How does an antibody grip a surface where positive charges sit side by side with oily rings? This site on SufE, an Fe-S metabolism associated protein from Ferrimonas, mixes arginine and lysine with tryptophan, tyrosine and methionine across helices and loops. A binder must make up for the water it strips from charged groups while fitting the nonpolar ones. All structures and binding outcomes here come from computed predictions of the interface, not from measurements.

The target sequence is: MIPSEAAFRENPVGPTLTREQLDAELKAQGHWQGRYRLLMKLGSRMPALAPQWHKADAEVAGCESATWLYHQELEGRHYFLADSEARIVRGLLVLVLAACNGRSSAELAQVGLDEWFRELGLADHLSPSRASGLNAVVRQILALADQI

The starting antibody Fv is: VH: DVQLQESGPSLVKPSQTLSLTCSVTGDSVSSDDWSWIRKFPGNRLEYMGFVNSGGGPYYNPSLKSRISITRDTSKNQYYLDLNSVTTEDTATYYCANWFLEYWGQGTLVTVSA VL: DIVLTQSPATLSVTPGNSVSLSCRASQSVYNFLHWYQQKSHESPRLLIKYASTLVSGIPSRFSGSGSGTDFTLSINSVETEDFGMYFCQQGEYLPLTFGGGTKLEIK

Heavy-chain residues carry the prefix H:, light-chain residues carry L:, and target residues have none. Numbering runs sequentially along each chain rather than following an antibody scheme. Each variant is compared with the baseline, the best design up to that point.

Q: What happens with L to I at position L:94, in CDR-L3?

A: The variant comes out behind in the prediction, so leucine stays. Both residues lie against target R87 and form a backbone-to-backbone hydrogen bond with E85, and the variant even adds a hydrogen bond from L:E92 to Y36. Isoleucine branches closer to the backbone than leucine does, but the contacts do not explain the loss.

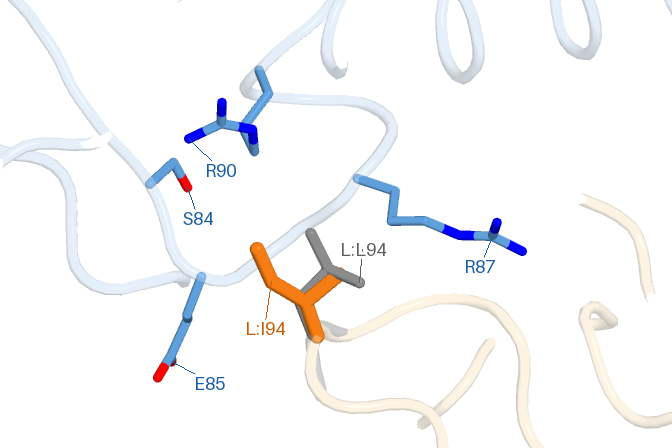
L to I at position L:94 near target E85, R87 and R90, with the old side chain gray, the new one orange and target residues blue. Only one of the repeated predictions is pictured each time, with dashes for its possible hydrogen bonds; the description keeps to bonds found in a majority of the models.

Q: How does N to P at position L:31, in CDR-L1, fare?

A: Predicted binding is stronger, and this variant becomes the baseline. The asparagine has no lasting contact with the target, whereas proline rests against W32. L:Y50 also gains contact with W32, L:F32 reaches I88, and H:S53 forms a hydrogen bond to R45. In exchange, L:Y30 lets go of E64, S129 and R130. Proline's ring suits the flat face of a tryptophan and restricts its own backbone, so it may both supply a contact and settle the loop.

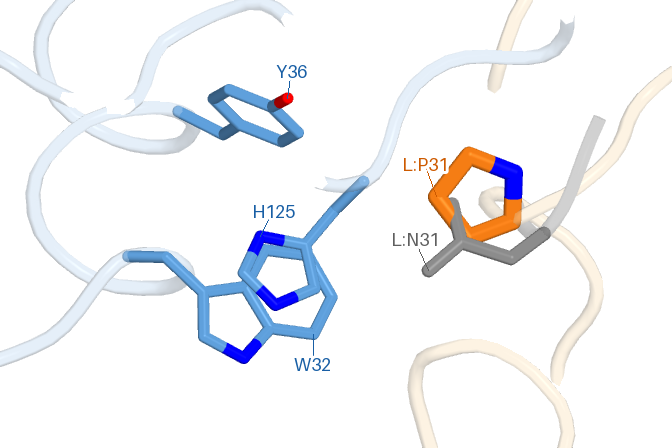
N to P at position L:31 near target W32, Y36 and H125, with the old binder overlaid on the new pose.

Q: What does Y to R at position L:50, in CDR-L2, do?

A: It is predicted to weaken binding sharply and is dropped. The tyrosine lies against target W32 and Q33. With arginine the complex has no reliable modelled arrangement, so new contacts cannot be read. Plausibly, a flexible charged chain replaces the ring poorly, and nearby R37 may repel it too.

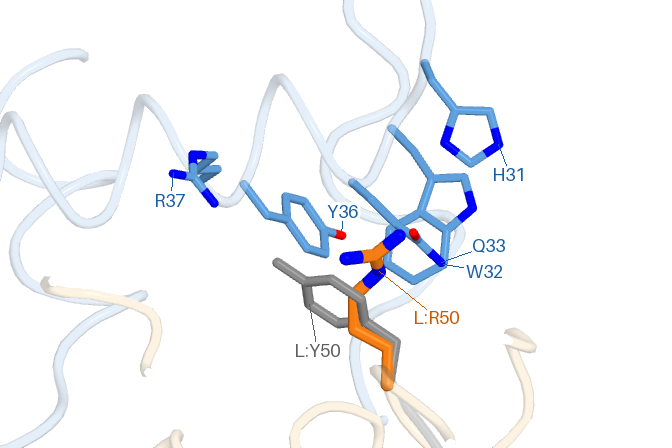
Y to R at position L:50 near target W32, Q33 and R37, with the variant overlaid on the earlier design's pose.

Q: And F to A at position H:99, in CDR-H3?

A: This variant is a poorer predicted binder, so phenylalanine remains. The ring presses against target R37, while alanine is too short to keep any consistent contact. Arginine offers a hydrocarbon stem and a flat charged tip, both good partners for an aromatic ring, and losing that pairing is the likely cost.

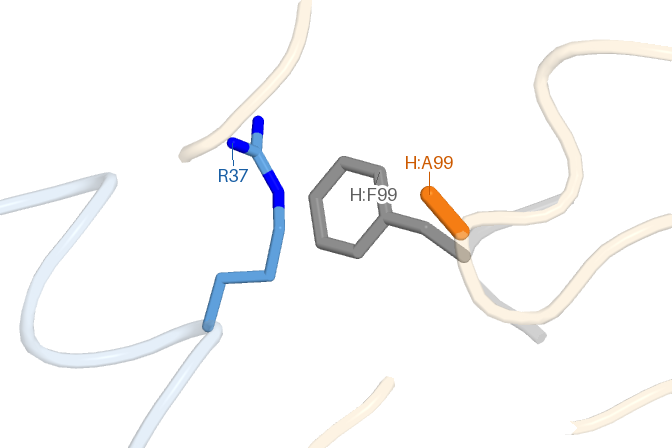
F to A at position H:99 beside target R37.

Q: What follows from P to V at position L:31?

A: The variant falls far behind in the prediction, and proline is kept. Valine only grazes target W32. L:Y30 returns to E64 and R130, while L:F32 leaves I88, L:Y93 leaves S65, and the hydrogen bond from H:S53 to R45 disappears. Much of the shift that came with proline is undone. Since valine is also small and nonpolar, proline's shape or backbone constraint probably matters more than oiliness alone.

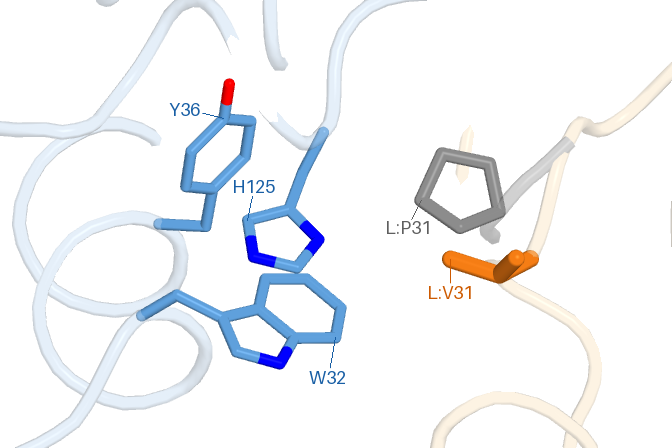
P to V at position L:31 near target W32, Y36 and H125.

Q: How does the design respond to L to F at position L:96, in CDR-L3?

A: Predicted binding is much weaker, and the baseline stands. Leucine sits against target R87, which H:W98, L:G91, L:E92 and L:L94 also contact. The phenylalanine variant cannot be placed on the target with confidence. A larger, stiffer side chain may not fit in such crowded surroundings, although without a dependable structure this remains a guess.

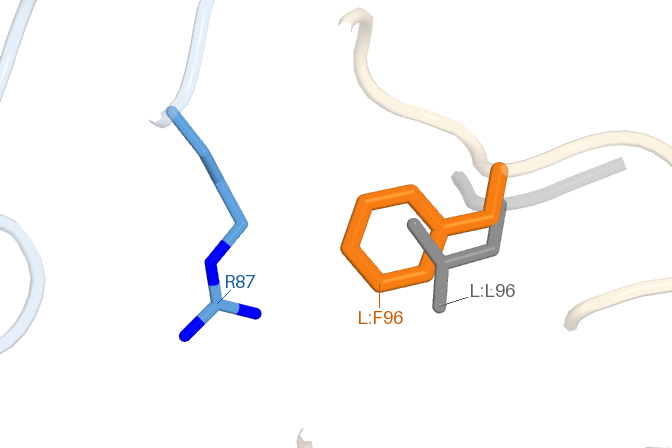
L to F at position L:96 beside target R87.

Q: What is the effect of Y to V at position L:30, in CDR-L1?

A: The prediction is about level, so the substitution is not adopted. In this baseline the tyrosine merely brushes target H125 and S127, and valine makes no regular contact. L:Y93 meanwhile trades packing against S65 for a hydrogen bond to it. Compare H:99: removing a ring seems to cost little when that ring is hardly engaged.

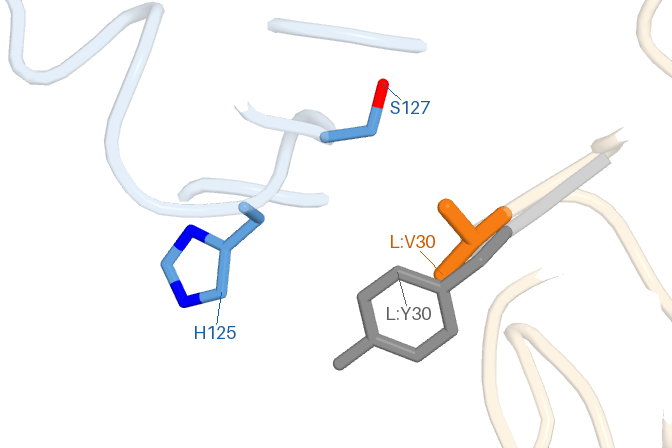
Y to V at position L:30 near target H125 and S127.

Q: Where does Y to E at position L:50 lead?

A: It gives a far poorer predicted binder, and tyrosine stays. Glutamate forms a hydrogen bond to target Q33 and a salt bridge with R37, but the ring's packing on W32 and Q33 is gone. L:P31 also loses W32, H:W98 loses M40, and the positive L:K49 ends up close to the positive R37. The new polar links, along with gains at H:N52 and L:L94, apparently cannot cover these costs. Both charge signs fare badly here, which suggests that the missing ring is the shared problem.

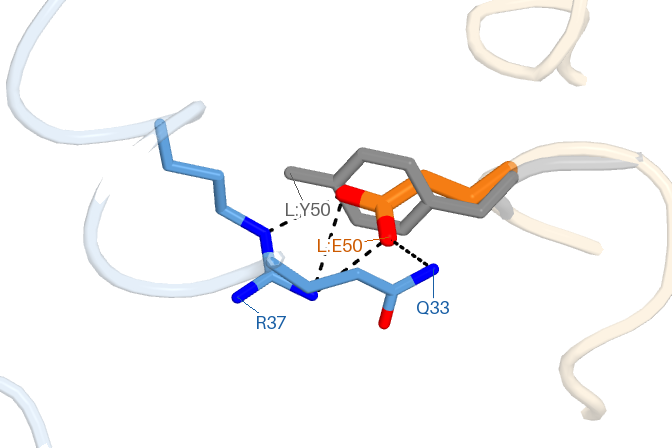
Y to E at position L:50 near target Q33 and R37, with the old binder overlaid on the new pose.

Q: What does L to I at position L:94 do now that the baseline contains L:P31?

A: Predicted binding is essentially unchanged, and leucine is retained. Either side chain touches target R87. The variant regains the backbone hydrogen bond to E85, which this baseline lacks, while L:T53 loses contact with Q33. The same substitution comes out behind in the starting design, so its effect may depend on the background or be too small to predict consistently.

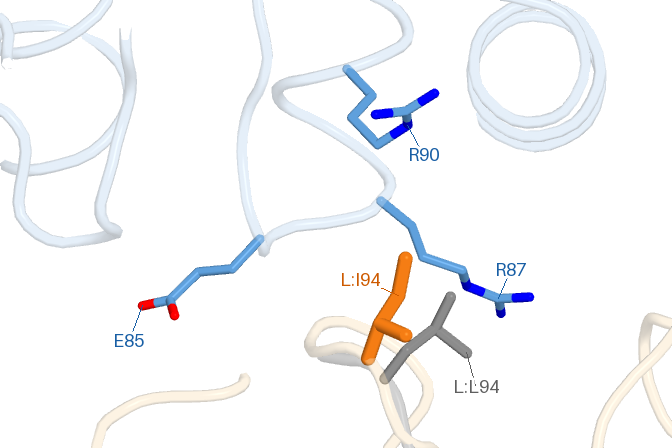
L to I at position L:94 near target E85, R87 and R90.

Q: What about Y to W at position L:93, in CDR-L3?

A: The substitution is predicted to weaken binding and is set aside. Tyrosine lies across target S65, E85 and A86 and forms a hydrogen bond to R130. Tryptophan touches E64 and S65 instead, giving up the other three partners, although L:L94 recovers its backbone bond to E85. This position seems to need tyrosine's particular outline and hydroxyl group, which a bigger ring does not reproduce.

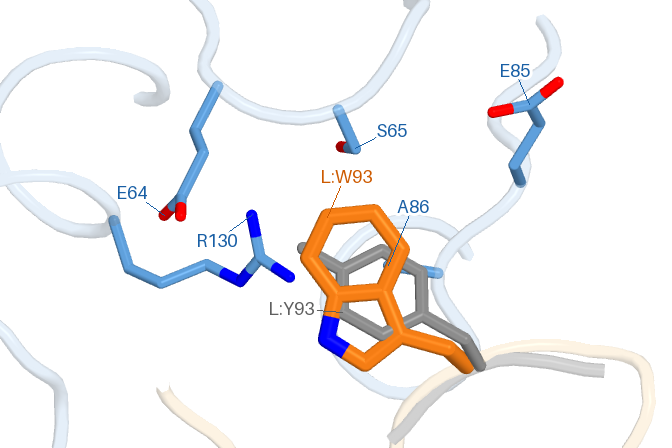
Y to W at position L:93 among target E64, S65, E85, A86 and R130.

Q: How does E to S at position H:101, in CDR-H3, compare?

A: It comes out behind in the prediction, so glutamate is kept. The glutamate forms a salt bridge with target R37, whereas the short, neutral serine holds no contact. The hydrogen bond from H:S53 to R45 is also lost. R37 appears to benefit from an opposite charge here, alongside the ring at H:99.

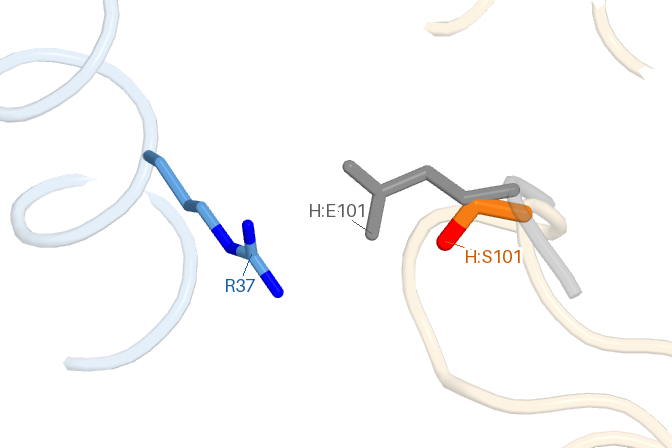
E to S at position H:101 beside target R37.

Q: What results from E to D at position L:92, in CDR-L3?

A: The variant is a better predicted binder and takes over as the baseline. Aspartate preserves glutamate's salt bridge with target R130 and its backbone-to-backbone bond with R87. It adds hydrogen bonds to the backbone of R87 and I88, and packs against I88 in place of A86. L:Y93 now also leans on R130, and L:L94 bonds to the E85 backbone. Being one carbon shorter probably puts the same charge where it can serve several partners at once.

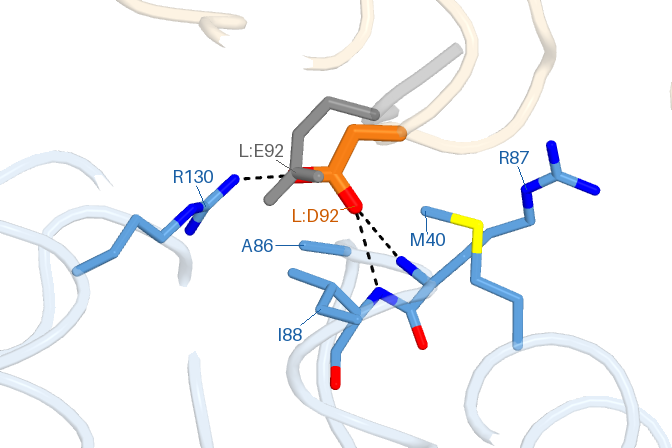
E to D at position L:92 near target A86, R87, I88 and R130.

Q: How does F to W at position H:99 turn out?

A: The two are about even in the prediction, so phenylalanine stays. In this baseline it touches target R37, M40 and K41, while tryptophan keeps only R37 and M40. Taken with the alanine variant, this suggests that covering R37 matters and that extra ring area adds little.

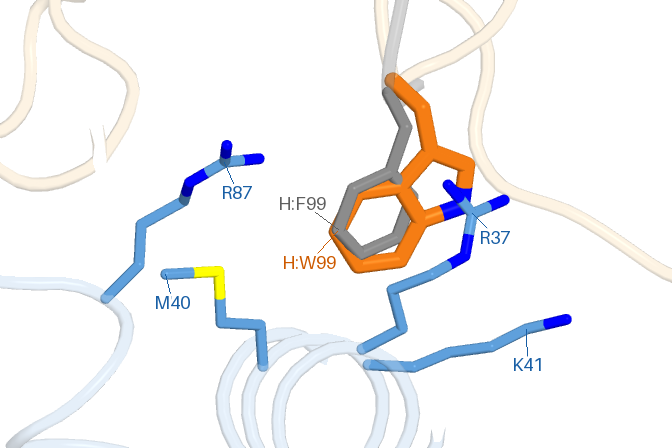
F to W at position H:99 near target R37, M40 and K41.

Q: What comes of W to F at position H:98, in CDR-H3?

A: The substitution is predicted to strengthen binding and joins the baseline. Both rings lie against target M40, K41, S44 and R87, so the contacts alone do not account for the gain. The smaller ring may fit more comfortably, and it has no polar NH group needing a partner.

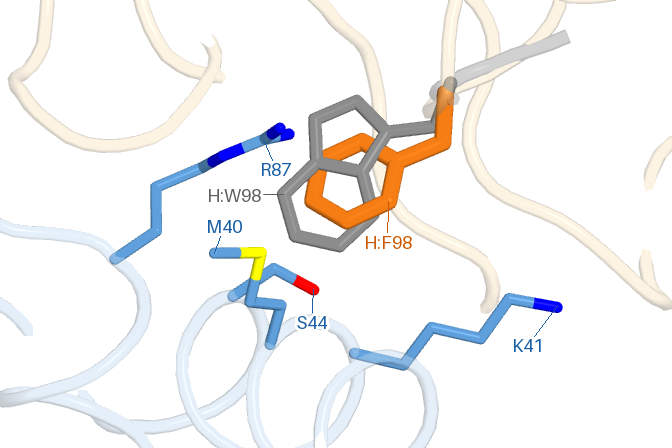
W to F at position H:98 among target M40, K41, S44 and R87.

The best design overall carries N to P at position L:31, E to D at position L:92 and W to F at position H:98. It is a far better predicted binder than the starting design, and its interface is modelled with confidence.

Its sequence is: VH: DVQLQESGPSLVKPSQTLSLTCSVTGDSVSSDDWSWIRKFPGNRLEYMGFVNSGGGPYYNPSLKSRISITRDTSKNQYYLDLNSVTTEDTATYYCANFFLEYWGQGTLVTVSA VL: DIVLTQSPATLSVTPGNSVSLSCRASQSVYPFLHWYQQKSHESPRLLIKYASTLVSGIPSRFSGSGSGTDFTLSINSVETEDFGMYFCQQGDYLPLTFGGGTKLEIK

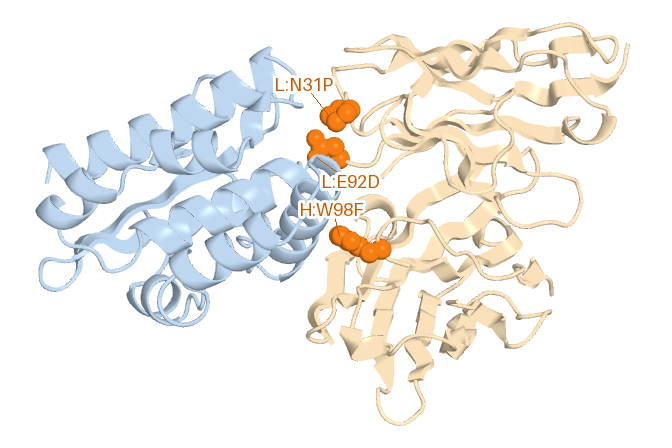
The final complex, with the target pale blue, the binder pale orange and side chains that differ from the start as orange spheres.

So what does this target want? Around W32, the predictions favor rings: proline at L:31 and tyrosine at L:50. Along the helix bearing R37, M40 and K41, they favor phenylalanine at H:98, an aromatic residue at H:99 and glutamate at H:101. Around R87 and R130, they favor aspartate at L:92, tyrosine at L:93 and leucine at L:96. Isoleucine offers no advantage over leucine at L:94, and L:30 tolerates valine. H:D32 pairs with K41, and H:D33 and H:N52 form hydrogen bonds with S44, though no variant tests these.

The predictions disfavor either charge at L:50, valine at L:31, bulkier replacements at L:93 and L:96, and cutting back H:99 or H:101. Overall, they favor closely fitting side chains over large ones, with acidic groups that meet the target's positive charges without sacrificing packing.